# Fitting a minibinder to a truncated hemoglobin

A histidine, flanked by a phenylalanine and small alanines, marks one end of a helical site on a group 1 truncated hemoglobin from Gammaproteobacteria. The site continues past acidic side chains to an asparagine and an isoleucine.

Target: MRRTLLAFTLAGLAMMLTACAQHQTTLYERLGGQTNIDAVVENFLYRVADDTELVGFFANTNIDKLAASLGSMICDVSDGPCHYEGPPMDRAHQHMGLTDRHFNRLVEHLDTAMQAEEVPISARNVLLGRLAPMHADVMRYQ

Starting design, a 65-residue minibinder: MKRTIEEVLELMVELVIDHIKKLDEISENIEDEERRKSEKDFYGNLFLLKMRNALEELKKLIKEQ

Predicted starting complex, target first:
Amino acid sequence: MRRTLLAFTLAGLAMMLTACAQHQTTLYERLGGQTNIDAVVENFLYRVADDTELVGFFANTNIDKLAASLGSMICDVSDGPCHYEGPPMDRAHQHMGLTDRHFNRLVEHLDTAMQAEEVPISARNVLLGRLAPMHADVMRYQ
Amino acid sequence: MKRTIEEVLELMVELVIDHIKKLDEISENIEDEERRKSEKDFYGNLFLLKMRNALEELKKLIKEQ
């Protein structure tokens, strides 16, 4: 009984110490929540609209719907309270004629938009890393 | 929350290690040569962007000493 109680108390203490030491803010919180994510998306789309190499891809795009979709995606991938319910990235972008150069410009614009909205560098790099797997999906049917 | 110079240097080492691991993963998992090259080029550019961001933070911290 004493050996069993000691084992349980040691295990309980270890779990409490681990829990107290492991509190971490989500990436969603580090981005500034949905309000700042929406501001980043607006800034990003403005930069894309000014980019003569990219703007043509969006000529027939509903910008308000695109902004909402991007905001939901960033919220979802950042562990926010959202679920992205749009099409898979390969279907959403098939046959658009996007090149790696175009995709890299989009990444640069997103990073710059985050900087303009005062997202800390570490949070910018984490978000970019979480979005990076989409590159293979976006490019699959180009 | 402001990082120290040492913390930024440690993050930069982690970026290199993570990049090397990603390149190995791409080589192991993508058989098509054109797709493999595209993914390696993309993650290479992403690594450079992240490193540029870390270097800008480092420069700022050094200037503030």
């Amino acid at each position: 009984m004493r050996r069993t109680l000691l084992a349980f108390t040691l295990a309980g203490l270890a779990m409490m110490l681990t829990a107290c030491a492991q509190h971490q803010t989500t990436l969603y919180e580090r981005l500034g929540g949905q309000t700042n994510i929406d501001a980043v998306v607006e800034n990003f789309l403005y930069r894309v609209a000014d980019d003569t190499e990219l703007v043509g891809f969006f000529a027939n795009t509903n910008i308000d719907k695109l902004a909402a979709s991007l905001g939901s995606m960033i919220c979802d991938v950042s562990d926010g309270p959202c679920h992205y319910e749009g099409p898979p990235m390969d279907r959403a972008h098939q046959h658009m004629g996007l090149t790696d150069r175009h995709f890299n410009r989009l990444v640069e614009h997103l990073d710059t938009a985050m900087q303009a909205e005062e997202v800390p560098i570490s949070a910018r790099n984490v978000l970019l890393g979480r979005l990076a797997p989409m590159h293979a999906d976006v490019m699959r049917y180009q | 929350m402001k990082r120290t110079i040492e913390e930024v240097l440690e993050l930069m080492v982690e970026l290199v290690i993570d990049h090397i691991k990603k390149l190995d993963e791409i080589s192991e998992n993508i058989e098509d040569e054109e797709r493999r090259k595209s993914e390696k080029d993309f993650y290479g550019n992403l690594f450079l962007l992240k490193m540029r961001n870390a270097l800008e933070e480092l420069k700022k911290l050094i200037k503030e000493q």

All structures and outcomes here were computed, with no affinity measurements behind them.

At the start, the binder met the target mainly through helix 2. Its Glu39 and Phe42 lay against target His135, its Leu49 and Arg52 reached target Asp111 and Glu108 respectively, and its Lys50 and Asn53 met target Asn125. Each trial mutated the current lead, initially this design. Mutations always refer to the binder.

## The patch around His135

Trial 1 set R3G/F42L/K50R against the current lead, and predicted binding was inferior. Binder Phe42 had touched target Phe103, Ala132 and His135, whereas leucine missed Ala132. Gly3 gave up a loop hydrogen bond to target Ser122, while Arg50 stayed against target Asn125. Binder Asp41 also came close to the like charge of target Asp100. With so much changing, no single mutation could be blamed.

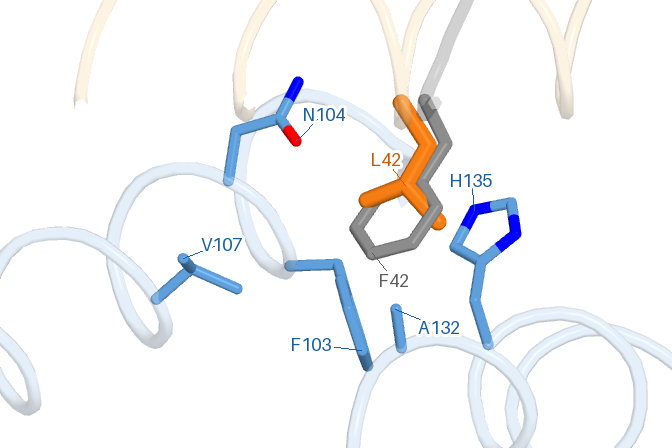
F42L beside target Phe103, Ala132 and His135, with the old side chain gray, the new one orange and target residues blue. Here and below, any dashes link polar atoms that lie close in one sampled model; the text follows the consensus of the predictions, so the two can differ.

In trial 2, F42N made the binder far less sticky in the prediction, and no reliable binding arrangement emerged. A small polar amide probably could not replace the broad ring that had covered target Phe103, Ala132 and His135.

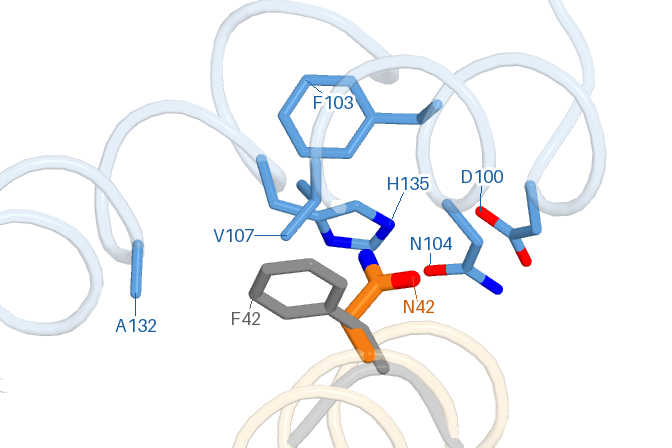
F42N laid onto the earlier design's pose, near target Phe103, Ala132 and His135.

## Along helix 2

Trial 3, N45R/K50R/A54N, had a favorable effect on predicted binding. Binder Asn45 had only grazed target Asn104, but the longer arginine rested against it. Arg50 hydrogen-bonded to the backbone of target Asn125, and Asn54 brushed both that residue and Ile121, where alanine had brushed only Ile121. Longer polar side chains may have suited this polar surface, though none was tested alone. All three mutations entered the current lead.

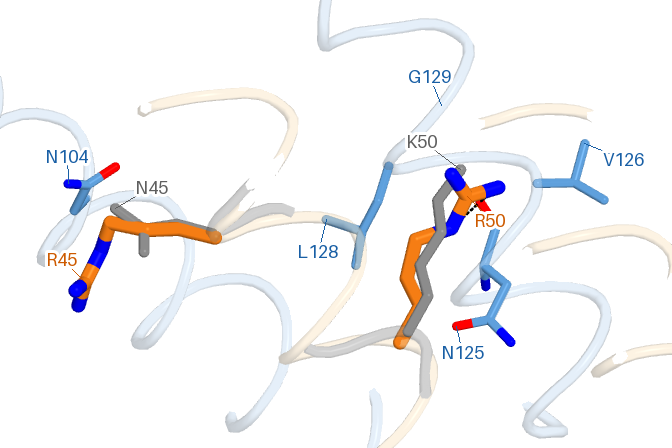
K50R and N45R with target Asn104, Asn125 and Leu128.

Trial 4's E39F variant was dropped, being predicted to bind far worse. Binder Glu39 had hydrogen-bonded to target His135 and leaned on Ala136. Phenylalanine cannot make that bond, which may explain why the variant could not be placed with confidence.

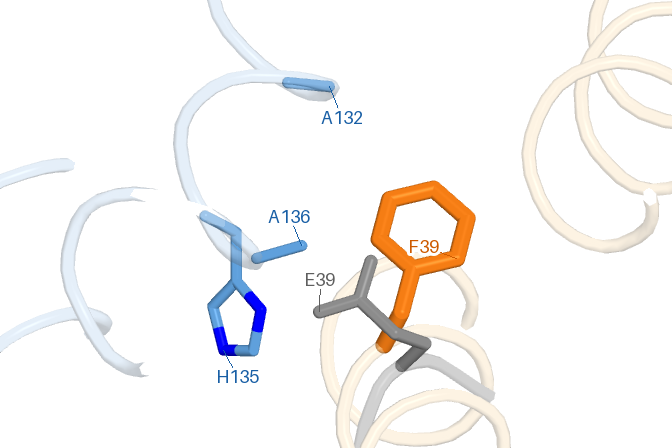
E39F near target Ala132, His135 and Ala136.

In trial 5, S38Y/R50N/N54I was expected to leave the binder far less able to bind, and its position became uncertain. The mutations replaced the serine bonded to target Asp100, shortened the side chain reaching target Asn125 and made position 54 nonpolar. Any of these could have contributed.

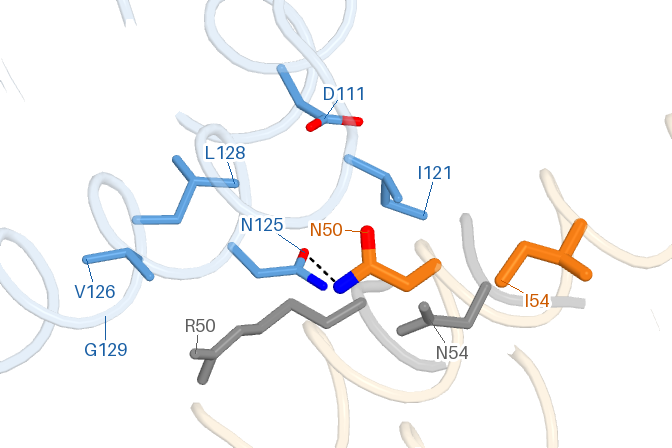
R50N and N54I near target Ile121, Asn125 and Leu128.

## The stretch from Glu108 to Asn125

Trial 6, L49E, was a large loss for predicted binding and yielded no dependable complex. Binder Leu49 had lain against target Asp111, with Val107, Glu108 and Leu128 nearby. A charge was probably costly in this partly nonpolar spot, especially a negative one beside acids.

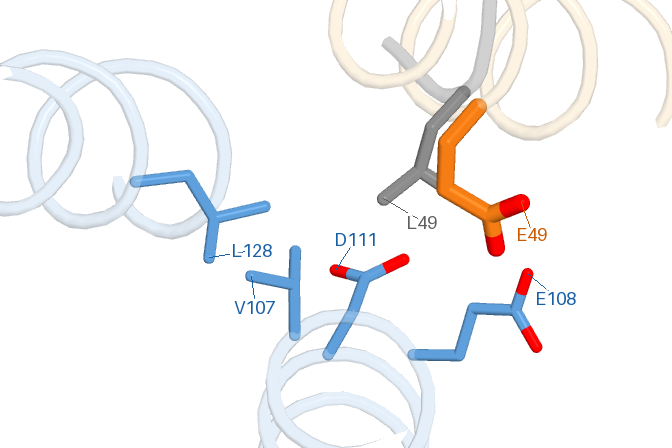
L49E among target Val107, Glu108, Asp111 and Leu128.

Trial 7 compared E39A/L49K/N53Q with the current lead, and computed binding was far inferior, again without a trustworthy arrangement. Alanine removed the group bonded to target His135, lysine put a charge in the leucine's place, and glutamine lengthened the amide bonded to target Asp111. The combination left open whether a positive charge alone was tolerable at position 49.

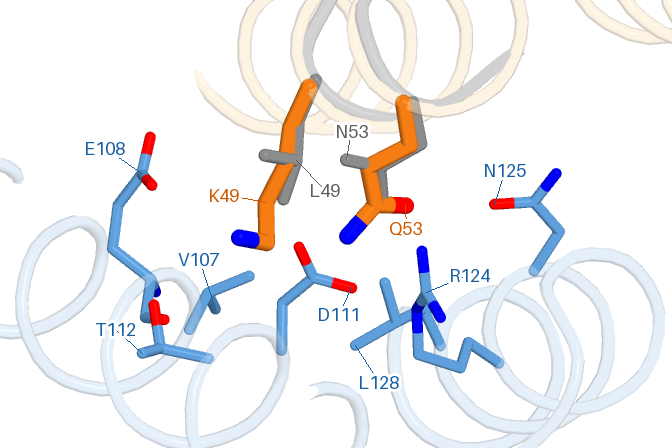
L49K and N53Q laid onto the earlier design's pose, near target Glu108, Asp111 and Asn125.

In trial 8, N54L rendered the modelled binder less sticky. Like the asparagine, leucine only skimmed target Ile121 and Asn125. Elsewhere, binder Leu46 lost touch with target Leu128, while binder Arg50 and Asn53 gained hydrogen bonds to Asn125. These mixed changes did not clearly explain the decline.

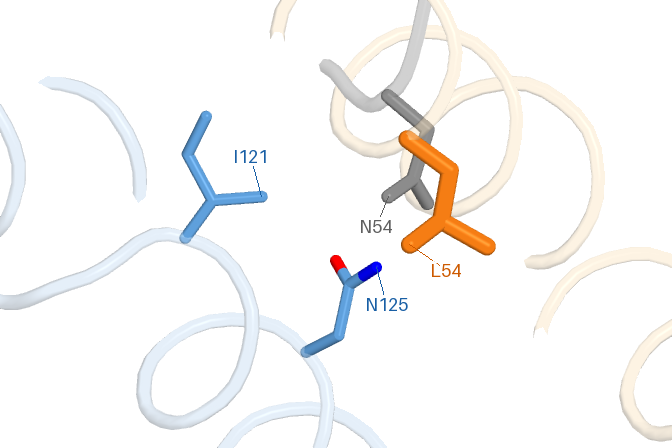
N54L beside target Ile121 and Asn125.

Trial 9, Y43Q/N53E, was strongly unfavorable for predicted binding. Binder Tyr43 had rested on target Ala132, which glutamine hardly reached. Asn53's hydrogen bond to target Asp111 gave way to a close approach of like charges. Glu53 did form a salt bridge with target Arg124, bond to Gln115 and touch Ile121, but binder Glu57 lost its hold on Ile121. Repulsion and poorer packing may have outweighed the new contacts.

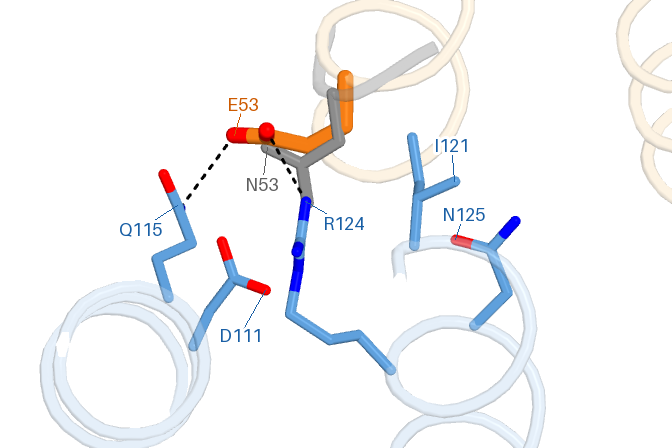
N53E with target Asp111, Gln115, Ile121 and Arg124.

## Beside Ala132 and Ala136

Trial 10's E39K/Y43F/N54Y variant was discarded, with far worse predicted binding and no credible placement. It reversed the charge facing target His135, removed the hydroxyl from the ring over target Ala132 and added bulk near target Ile121. The charge reversal was a plausible cause but was not isolated.

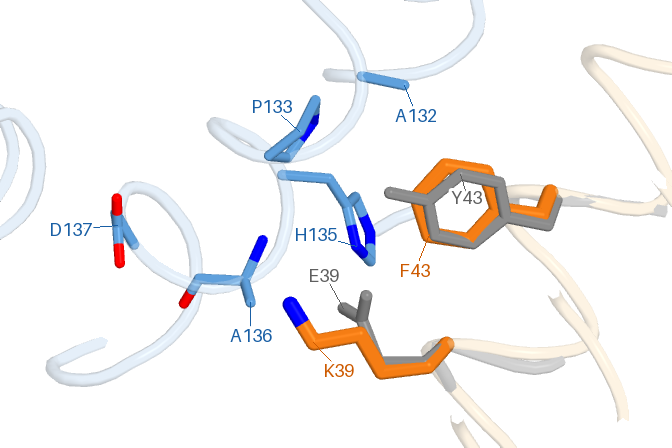
E39K and Y43F laid onto the earlier design's pose, near target Ala132, His135 and Ala136.

In trial 11, E39M was expected to leave the binder much less able to bind, and the complex was again uncertain. Methionine is flexible and roughly as long as glutamate, but lacks the carboxylate. Together with the phenylalanine, alanine and lysine variants, this suggested that the hydrogen bond to target His135 mattered more than simply filling space.

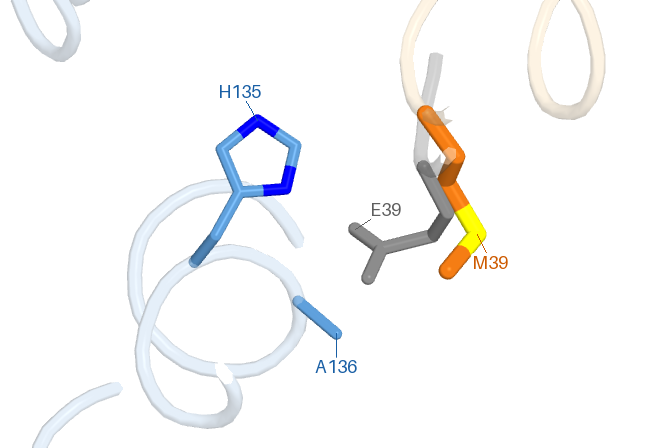
E39M beside target His135 and Ala136.

## Helix 1 and the contact face

Trial 12, L23F/R36K, was a gain for predicted binding. Neither position 23 in helix 1 nor position 36 in helix 2 touched the target consistently, before or after. The contacts offered no explanation, although an effect on the binder's own fold was possible. Both mutations joined the current lead.

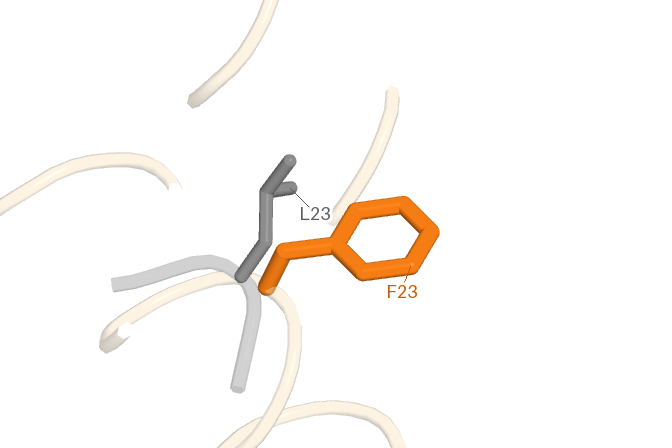
L23F, with no target residue close enough to be drawn.

Trial 13 tested F42M against the current lead, and predicted binding was far inferior, with no reliable fit. Methionine kept the position nonpolar but lacked the flat ring that had met target Phe103, Ala132 and His135. Alongside the leucine and asparagine variants, this suggested that shape mattered as well as hydrophobicity.

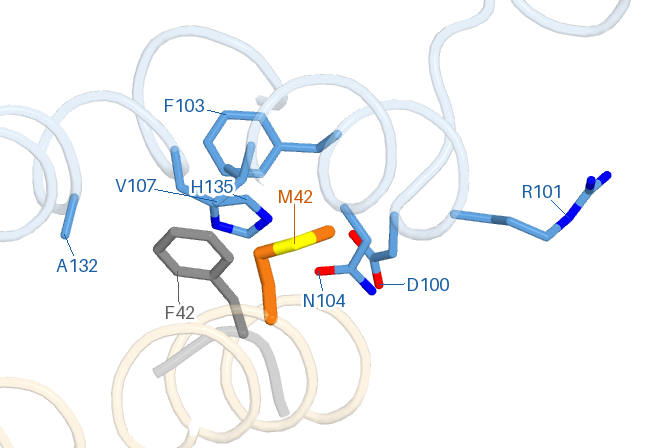
F42M near target Phe103, Ala132 and His135.

In trial 14, H19Y/R50F made the binder less sticky in the model. Position 19 in helix 1 had no lasting target contact with either side chain. Phe50 lay against target Asn125 and Leu128 but lost Arg50's hydrogen bonds to Asn125, and binder Arg45 slipped off target Asn104. The added nonpolar contact may not have repaid those losses, though H19Y could also have played a part.

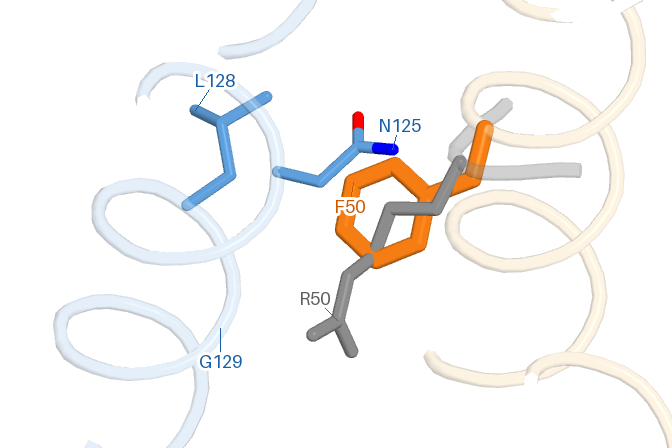
R50F with target Asn125, Leu128 and Gly129.

Trial 15, F42M/N53Y, was strongly unfavorable for computed binding and gave no convincing complex. It removed both the ring against target His135 and the amide bonded to target Asp111. Because F42M alone had already caused a large decline, little could be learned about the tyrosine.

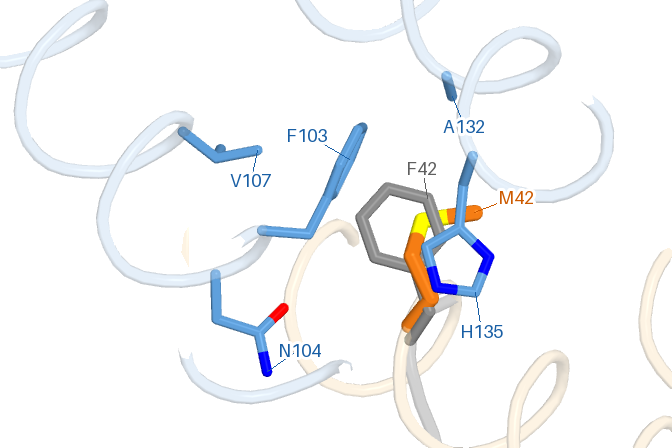
F42M laid onto the earlier design's pose, near target Phe103, Ala132 and His135.

Trial 16's L11E variant was kept, being predicted to bind far better. Binder Leu11 in helix 1 had made no persistent target contact, whereas glutamate hydrogen-bonded to target Asn125, whose amide can donate to a carboxylate. Binder Asn53 also gained a bond to target Arg124, while binder Arg3 lost its bond to target Ser122. Anchoring helix 1 directly to the target probably drove the improvement.

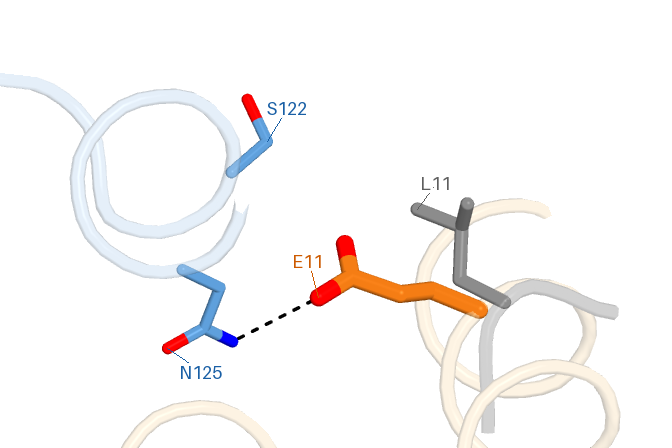
L11E with target Ser122 and Asn125.

## What this target wants

The best design carried L11E/L23F/R36K/N45R/K50R/A54N. It was predicted to bind far better than the starting design, with a confidently modelled interface.

Final design: MKRTIEEVLEEMVELVIDHIKKFDEISENIEDEERKKSEKDFYGRLFLLRMRNNLEELKKLIKEQ

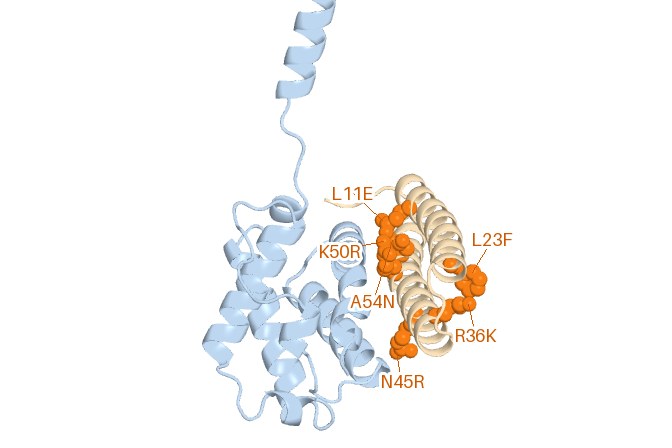
The final complex, with the target pale blue, the binder pale orange and side chains that differ from the start as orange spheres.

At the target's His135 patch, the predictions favor phenylalanine at binder position 42 and glutamate at 39, since every variant replacing either fared worse. Binder Tyr43 covered target Ala132 and Ser38 bonded to target Asp100, though neither was changed alone.

Along the acidic stretch, they favor nonpolar Leu49 and neutral Asn53 against target Asp111. Binder Arg45 and Arg52 both formed salt bridges with target Glu108 in the final model.

Around target Asn125, they favor hydrogen-bonding side chains: binder Glu11, Arg50, Asn53 and Asn54 all bonded to it in the final model. Glu11 had the clearest support, as the only improvement isolated by a single mutation.

The predictions argue against removing the ring at position 42 or the carboxylate at 39, placing acids beside target Asp111, and trading the polar side chains at 50 and 54 for nonpolar ones.